Target, nucleoid-associated protein CL889_04565 from the Terrabacteria group: MKWKQPQPKGNRNLLKQAQQIQSQIAKAQEEMDIAKVESSAGGGAVKVIATGKQTIDSITIDPSVIDAEDIDLLQDLIMTAVNDALEKSKALVNERMGAITGGLGLPGIL

Starting nanobody, numbered sequentially along its chain: EVQLVESGGGLVQAGGSLRLSCAASGFAIGKHLTYWYRQAPGKEREWVAAINRTGIINYADSVKGRFTISRDNSKNTVYLQMNSLKPEDTAVYYCNVALRLPSGRIEDYWGQGTQVTVSS

Structure prediction before any mutation:
């Protein structure tokens, strides 16, 4: 028998859409790996830059917050800025991935 | 409710003086790190003076010897005395308090700013 039964259009459309999403996710991941976000505490006296990979790129500390009599303040400034930068990094990645799913309108992407 | 209100800005000739006030409500200003920041048109915001809870004071190099930060805990107010003003001191001046929450998280509070203009 020479006849080939074609796949149903619905299944083929879902496969193509899944492959497009996979490609767009891979490209977005590469963009996010080099993306940078910044947070600060103490009005900018401590600044932290994080990457889309959720690593810390740099920490900048202004000498005005250095006080040997109050090390806990410096620690809290750093922790605040670091945690905020990591949260911004997560939000950036989530927004970019959400744009991929929302822009394509694909049900069942979980 | 935490509030910071700056006042005392204005127009002054070069060589003149101004005294800025940052009045706080809703918390004790003397228990926290307080900054004076400034932002000139087209420039990044920069700190100029700081006073911490233990009374340690720091100044930016550009204002050392001309500006004096002080605190009056009975009035819950931080001051910036600005002497020998120069045109490059022209900026909006902001009060910032780094408020340490019981959790250890630092919350930055800012006033609305007060304009300082120094004419030549």
């Amino acid at each position: 028998m020479k006849w080939k039964q074609p796949q149903p259009k619905g299944n083929r459309n879902l496969l193509k859409q899944a492959q497009q999403i996979q490609s767009q996710i891979a490209k977005a991941q590469e963009e996010m790996d080099i993306a940078k976000v910044e947070s600060s505490a103490g009005g900018g006296a401590v600044k932290v830059i994080a990457t889309g990979k959720q690593t810390i790129d740099s920490i900048t500390i202004d000498p005005s917050v250095i006080d040997a009599e109050d090390i806990d303040l410096l620690q809290d400034l750093i922790m605040t800025a670091v945690n905020d930068a990591l949260e911004k990094s997560k939000a950036l990645v989530n927004e970019r991935m959400g744009a991929i799913t929302g822009g394509l309108g694909l049900p069942g992407i979980l | 409710e935490v509030q910071l209100v700056e006042s005392g800005g204005g127009l002054v000739q070069a060589g003149g003086s101004l005294r800025l006030s940052c009045a706080a409500s809703g918390f004790a200003i003397g228990k926290h790190l307080t900054y004076w920041y400034r932002q000139a048109p087209g420039k990044e915001r920069e700190w100029v003076a700081a006073i911490n809870r233990t009374g340690i004071i720091n100044y930016a190099d550009s204002v050392k010897g001309r500006f004096t930060i002080s605190r009056d805990n009975s009035k819950n107010t931080v001051y910036l005395q600005m002497n020998s003003l120069k045109p490059e001191d022209t900026a909006v001046y902001y009060c910032n308090v780094a408020l340490r929450l019981p959790s250890g998280r630092i919350e930055d509070y800012w006033g609305q700013g007060t304009q300082v203009t120094v004419s030549s």

The structures and binding effects described here are computed and, however plausible, have not been measured.

## Round 1

How does the starting nanobody respond to R53H+N96T, in CDR2 and CDR3?

Prediction: The pair is damaging. Binder R53 forms a salt bridge with target D70, while binder N96 only grazes the target's G42–G43 loop. Histidine is shorter than arginine and mostly uncharged, but the variant has no reliable placement on the target, and either substitution could be responsible. The starting design remains the current lead.

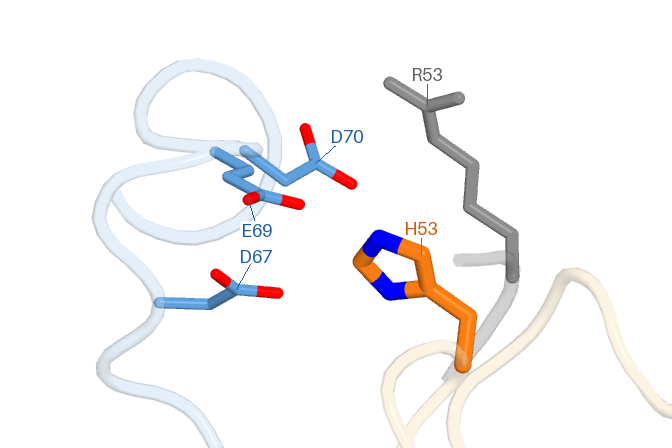
R53H near target D67, E69 and D70, with the old side chain gray, the new one orange and target residues blue. Dashes in these pictures mark polar contacts in a single prediction; the text goes by what most predictions agree on, which may be fewer bonds.

## Round 2

What does L33K do in CDR1?

Prediction: The variant binds much more weakly and is set aside. Binder L33 rests against target L73, a hydrophobic contact between two leucines. No dependable pose emerges with lysine, probably because its charge is costly to bury against this nonpolar patch.

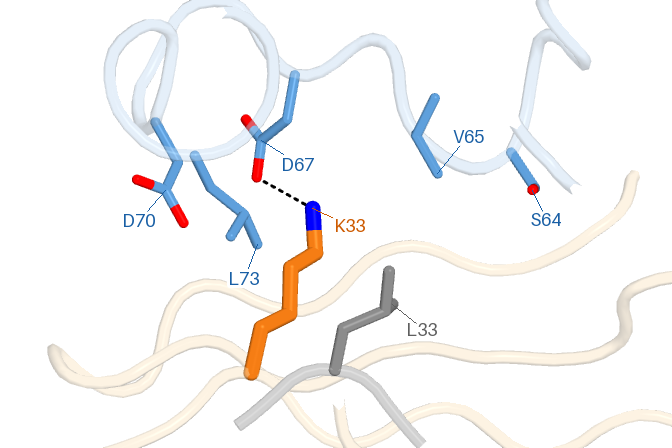
L33K with target S64, V65, D67, D70 and L73.

## Round 3

What follows from N52R+T54R, both in CDR2?

Prediction: The pair is tolerated, with no clear gain, so the current lead stays. Binder N52 and T54 each hydrogen-bond to target D67. In their place, R52 lies against D67 and bonds to the backbone of target S64 and I66, while R54 forms a salt bridge with target E69. Binder I56 loses its contact with D67. This acidic loop seems to accommodate arginines, with new interactions roughly offsetting old ones.

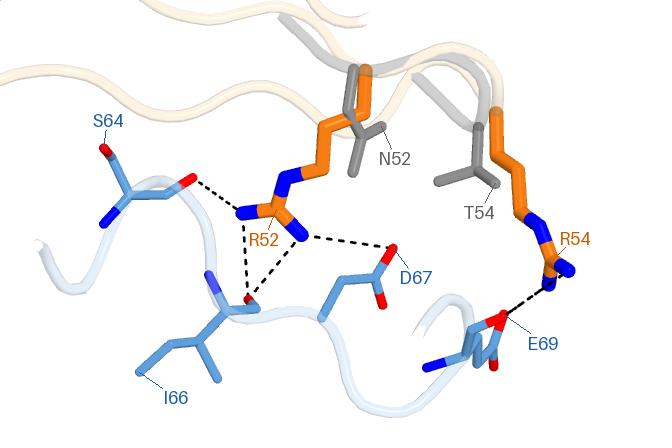
N52R+T54R with target S64, I66, D67 and E69.

## Round 4

How does A98Q, in CDR3, affect binding?

Prediction: It is severely damaging and is not kept. Binder A98 makes only glancing contact with target G42, and the glutamine variant cannot be placed with confidence. A plausible reading is that alanine fills a space too tight for a longer, polar side chain.

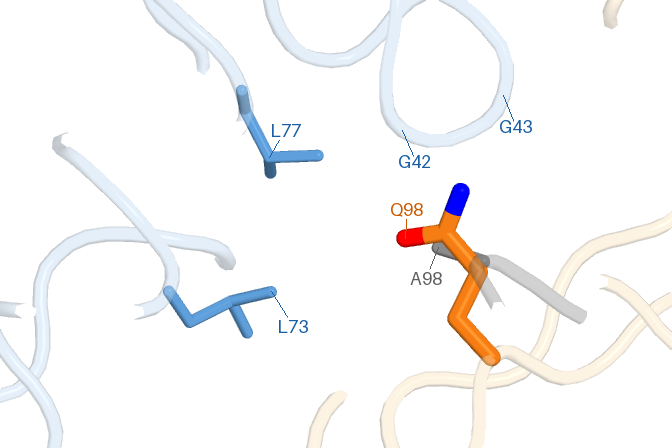
A98Q with target G42, G43, L73 and L77.

## Round 5

What happens with L33M+G104S, in CDR1 and CDR3?

Prediction: This variant binds more weakly and is dropped. Binder L33 contacts target L73, and binder G104 just brushes target D76 and T80. Methionine stays hydrophobic but lacks leucine's branched shape, while serine restricts the backbone more than glycine does. With the new pose uncertain, neither effect can be singled out.

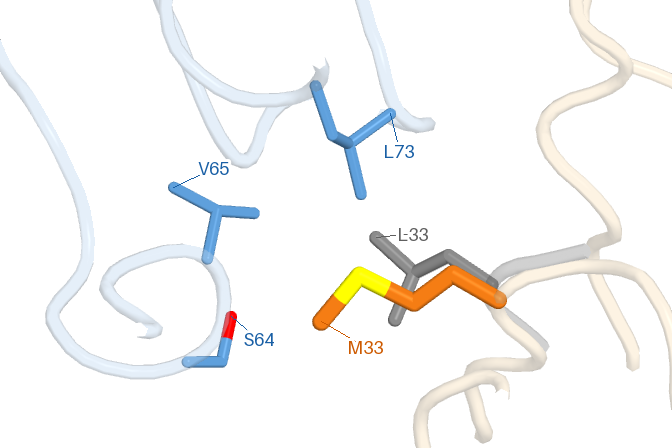
L33M with target S64, V65 and L73.

## Round 6

How does CDR3 take R100Q+D108G?

Prediction: The pair is highly damaging, leaving the current lead in place. Binder R100 lies against target D72 and forms a salt bridge with D76. Binder D108 hydrogen-bonds to the backbone of target G42 and G43. Glutamine has no charge and glycine no side chain, so two anchors may go at once, and no trustworthy pose results.

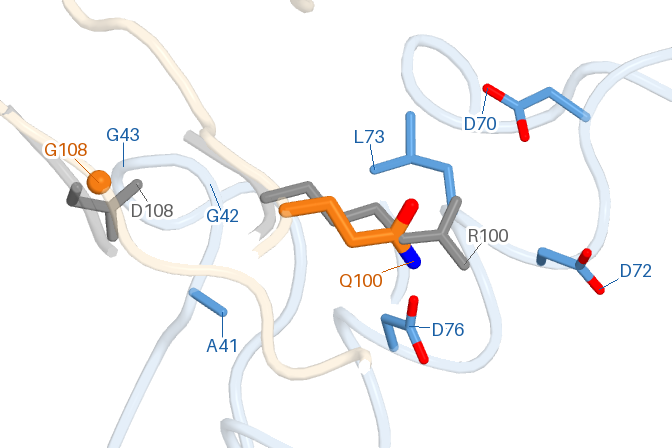
R100Q+D108G, laid onto the earlier design's pose, with target G42, G43, D72 and D76.

## Round 7

What is the effect of R53K+R100T, in CDR2 and CDR3?

Prediction: Binding is far weaker, and the pair is discarded. The two binder arginines form salt bridges with target D70 and D76, respectively. Lysine keeps a positive charge, whereas threonine gives up both charge and reach. That makes R100T the likelier cause, though the paired change and an unresolved pose leave this open.

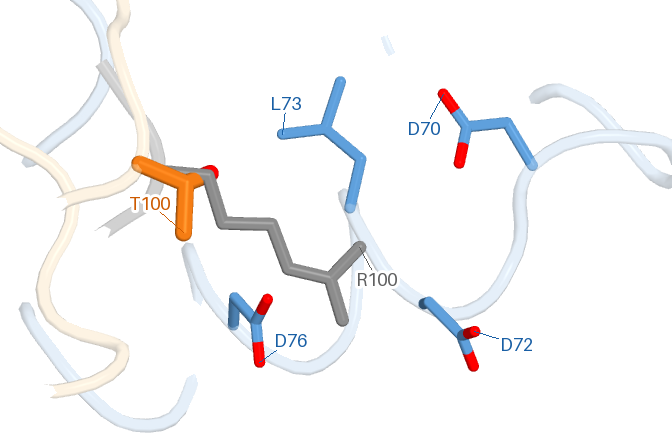
R100T with target D70, D72, L73 and D76.

## Round 8

Where does L33R+T54R, in CDR1 and CDR2, leave the design?

Prediction: It binds much more weakly, so neither substitution is retained. The originals contact target L73 and D67, respectively, and the variant has no convincing pose. T54R was part of a tolerated pair in round 3, so suspicion falls on L33R, which, like L33K, brings a charge to a hydrophobic contact.

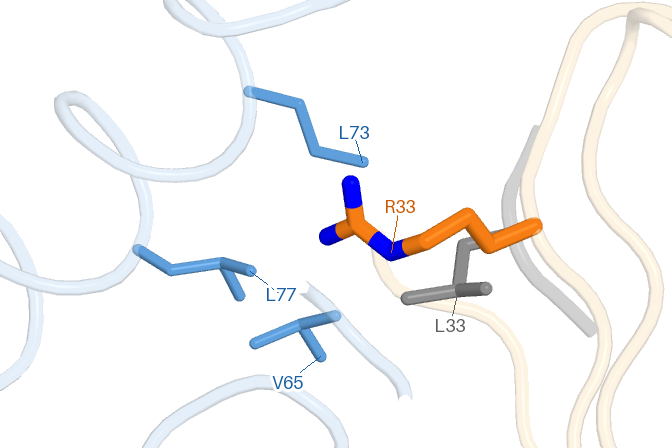
L33R, laid onto the earlier design's pose, with target V65, L73 and L77.

## Round 9

What does R100E do on its own in CDR3?

Prediction: The substitution is strongly damaging and is rejected. Binder R100 sits by target D72 and D76, pairing its charge with the latter. Glutamate would face two like charges, and that repulsion probably explains why no reliable complex is found.

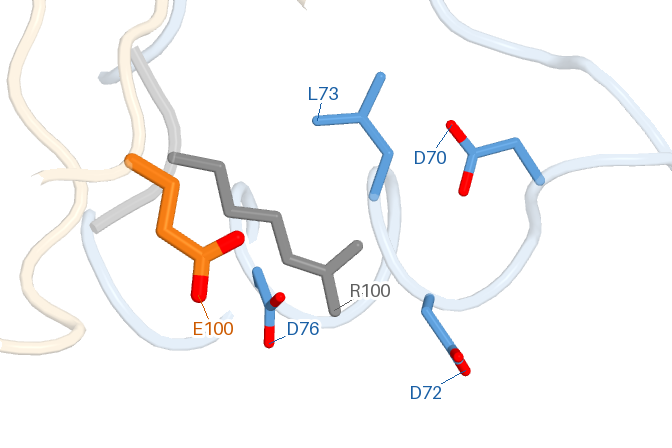
R100E, laid onto the earlier design's pose, with target D70, D72, L73 and D76.

## Round 10

How does the nanobody fare with G104Y+I106N in CDR3?

Prediction: It binds far more weakly, and the current lead stands. Binder I106 nestles against D76, L77 and T80 on a target helix, and its backbone hydrogen-bonds to T80. Polar asparagine is a poor substitute for that packing, while tyrosine adds bulk where binder G104 hardly meets the helix. The pose is uncertain, and either change could contribute.

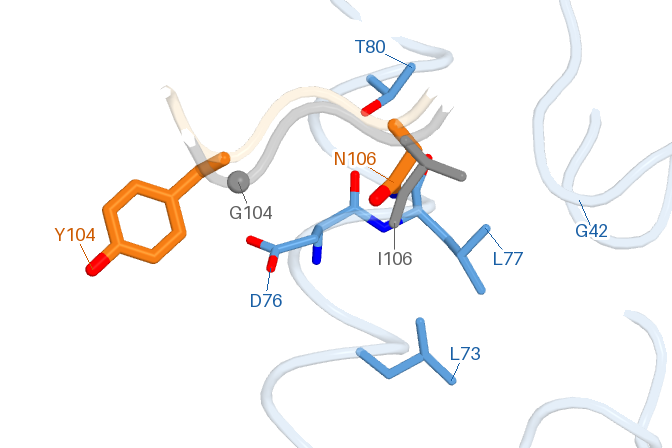
G104Y+I106N, laid onto the earlier design's pose, with target L73, D76, L77 and T80.

## Round 11

What comes of G30S+R100L, in CDR1 and CDR3?

Prediction: The combination is very damaging and is not carried forward. Binder G30 has no stable contact with the target, whereas R100 supplies a salt bridge to target D76 that leucine cannot make. No dependable pose appears. The result fits a need for positive charge at binder position 100, although G30S might also alter its own loop.

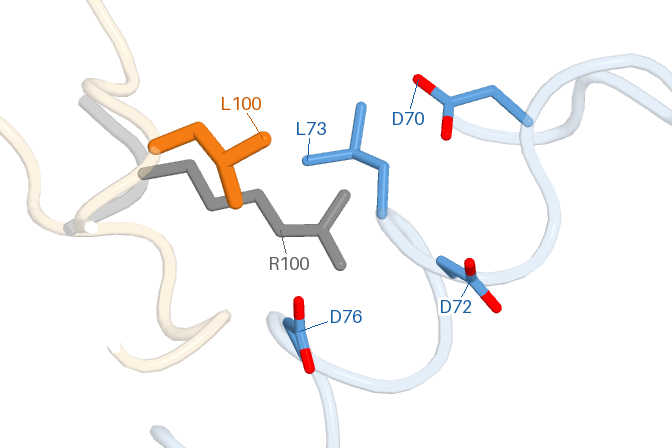
R100L, laid onto the earlier design's pose, with target D70, D72, L73 and D76.

## Round 12

What changes with L99V+G104R in CDR3?

Prediction: The pair is advantageous, and the variant becomes the current lead. Neither leucine nor valine at binder position 99 holds a steady contact with the target. At position 104, glycine's faint contact gives way to an arginine that lies against target D76 and forms a salt bridge with it. Extra positive charge beside this acidic helix is a likely explanation, but G104R is not tested alone.

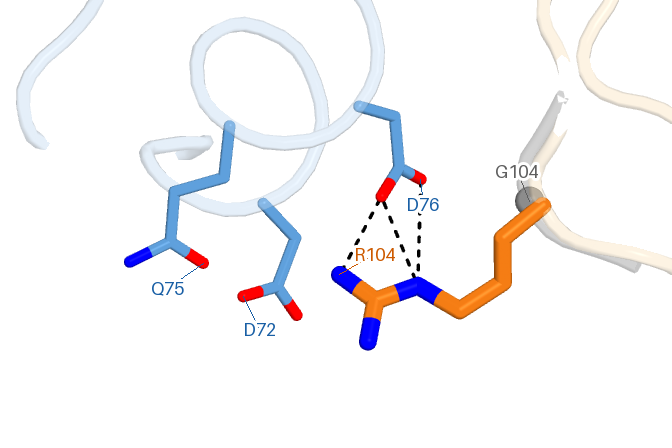
G104R with target D72, Q75 and D76.

## Round 13

How does the current lead respond to I106V+D108Q in CDR3?

Prediction: It binds much more weakly, so both substitutions are dropped. Valine is one carbon short of binder I106, which fits against target D76, L77 and T80. Glutamine is longer than binder D108 and uncharged, so it may miss the backbone of target G42 and G43. Without a credible pose, the two effects cannot be separated.

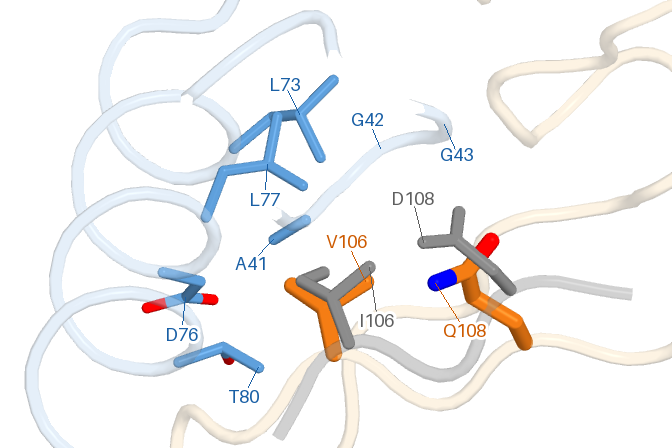
I106V+D108Q with target G42, G43, D76, L77 and T80.

## Round 14

What results from K31R+I56K, in CDR1 and CDR2?

Prediction: The variant binds more tightly and takes over as the current lead. Binder position 31 has no lasting target contact before or after. K56 keeps the contact that isoleucine made with target D67 and adds a hydrogen bond to the backbone of target I66. A flexible, positive side chain plausibly suits this acidic loop, though K31R may contribute indirectly.

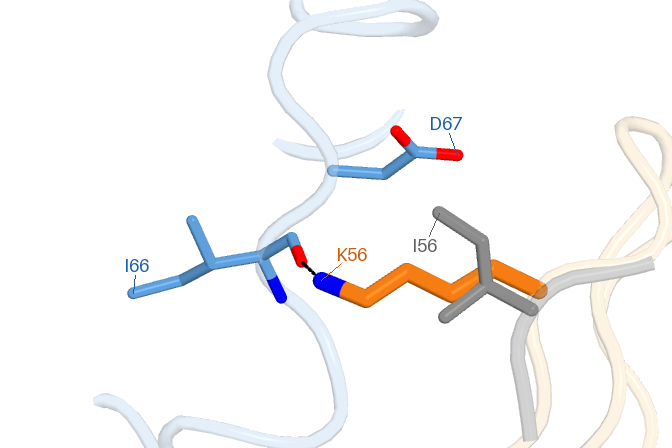
I56K with target I66 and D67.

## Round 15

What is the outcome of I106L+D108Y in CDR3?

Prediction: The pair is severely damaging and is passed over. Leucine branches differently from binder I106 and may fit target D76, L77 and T80 less well. Tyrosine puts a large ring where binder D108 touches target A41 and G42 and bonds to the G42–G43 backbone. The variant's placement is unreliable, so both explanations remain guesses.

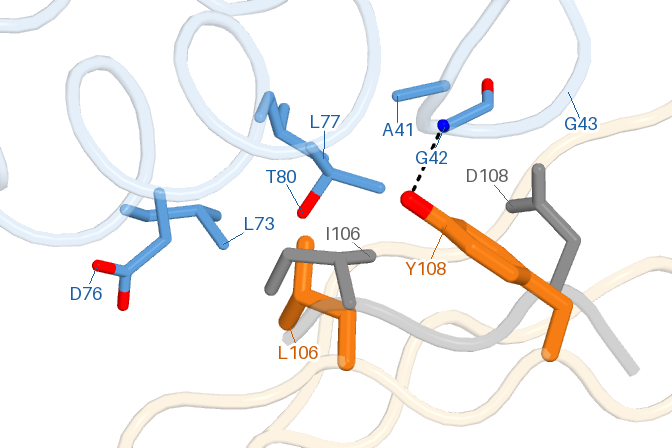
I106L+D108Y with target A41, G42, G43, D76, L77 and T80.

## Round 16

What does N52L do in CDR2?

Prediction: It is advantageous and joins the current lead. Binder N52's hydrogen bond to target D67 is replaced by leucine packing against target V65 and D67. Binder L33, R53 and T54 also gain contacts with target V65, L73 and E69, respectively, while binder K56 loses its hold on target I66 and D67. The single substitution seems to extend the hydrophobic patch around V65 enough to outweigh the lost hydrogen bonds.

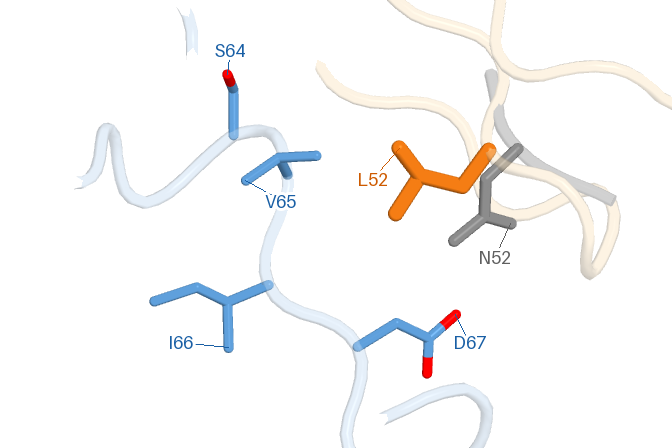
N52L with target S64, V65, I66 and D67.

## Round 17

How does Y35F+R53S, in CDR1 and CDR2, compare with the current lead?

Prediction: The pair is tolerated, binding about as well, and is not adopted. Binder Y35 contacts target A45 and hydrogen-bonds to S64, whereas F35, lacking the hydroxyl, settles against target G42 and V65. Binder S53 scarcely reaches target D70, giving up arginine's salt bridge and its contact with target L73.

Nearby, binder W47 loses its hydrogen bond to target D62 but meets P63, and binder A50 meets target S64. Binder L52 shifts from target D67 to L73, and binder L33 leaves target V65. Repacking may compensate for the losses, which suggests the D70 salt bridge is not essential.

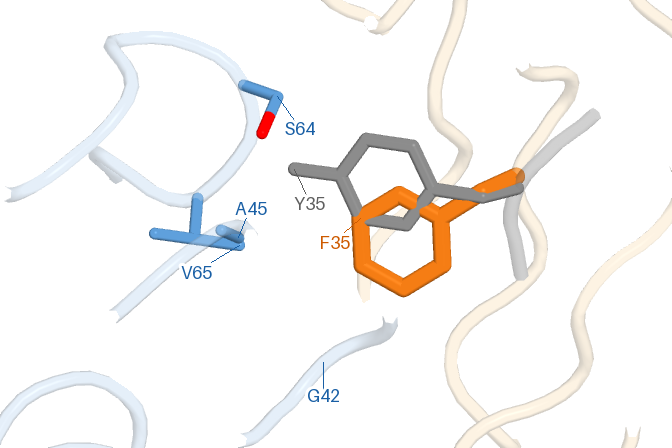
Y35F with target G42, A45, S64 and V65.

## Round 18

What happens with L52R+I106S, in CDR2 and CDR3?

Prediction: Binding is far weaker, and the current lead is kept. Binder R52 gives up leucine's contact with target V65 but gains a salt bridge to D67 and a hydrogen bond to the S64 backbone. Binder S106 keeps the backbone bond to target T80 but loses isoleucine's packing against D76, L77 and T80.

Binder R100 gains contacts with target D72 and L73, and binder R104 a salt bridge to D72. Binder L33, R53 and N58 lose contacts with target V65, L73 and S64, respectively. The added salt bridges apparently cannot make up for the packing lost at two sites.

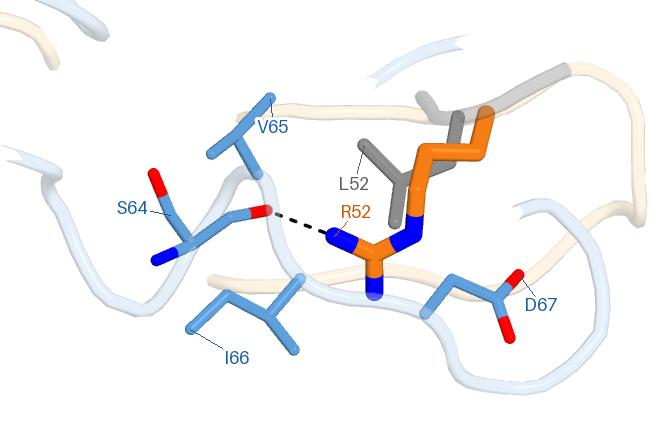
L52R with target S64, V65, I66 and D67.

## What this target wants

The best design comes from round 16. It carries K31R+N52L+I56K+L99V+G104R and is predicted to bind far more tightly than the starting nanobody.

Final sequence: EVQLVESGGGLVQAGGSLRLSCAASGFAIGRHLTYWYRQAPGKEREWVAAILRTGKINYADSVKGRFTISRDNSKNTVYLQMNSLKPEDTAVYYCNVAVRLPSRRIEDYWGQGTQVTVSS

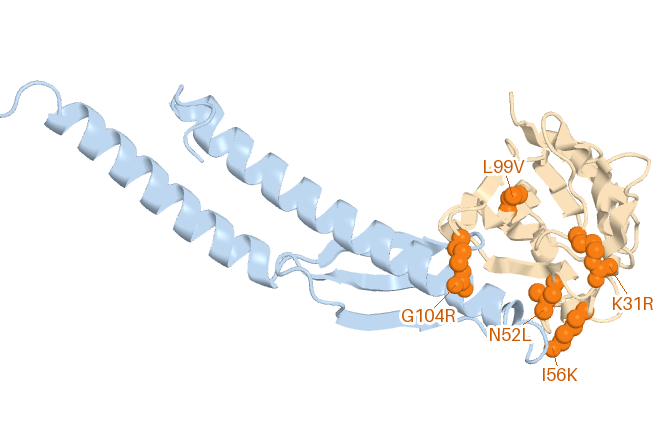
The final complex, with the target pale blue, the binder pale orange and side chains that differ from the start as orange spheres.

The predictions favor hydrophobic side chains on the target's nonpolar patches: binder L33 and L52 around target V65 and L73, and binder I106 against target L77 and T80. Around these they favor positive charge, with binder R100 and R104 facing target D76 and binder R105, never varied, facing D84.

The target's G42–G43 loop offers backbone hydrogen bonds to binder D108 and framework Y37, with framework W110 alongside and room apparently only for a small residue at binder position 98. Binder Y35, W47 and N58 cover target D62 and S64, and binder T54 bonds to target D67. Binder positions 35, 53 and 54 appear to allow some variation.

The predictions argue against a positive charge at binder position 33, glutamine at 98, and a neutral or acidic residue at 100. They also favor keeping I106 and D108: every variant that changes either is predicted to bind much more weakly, although neither is ever substituted alone.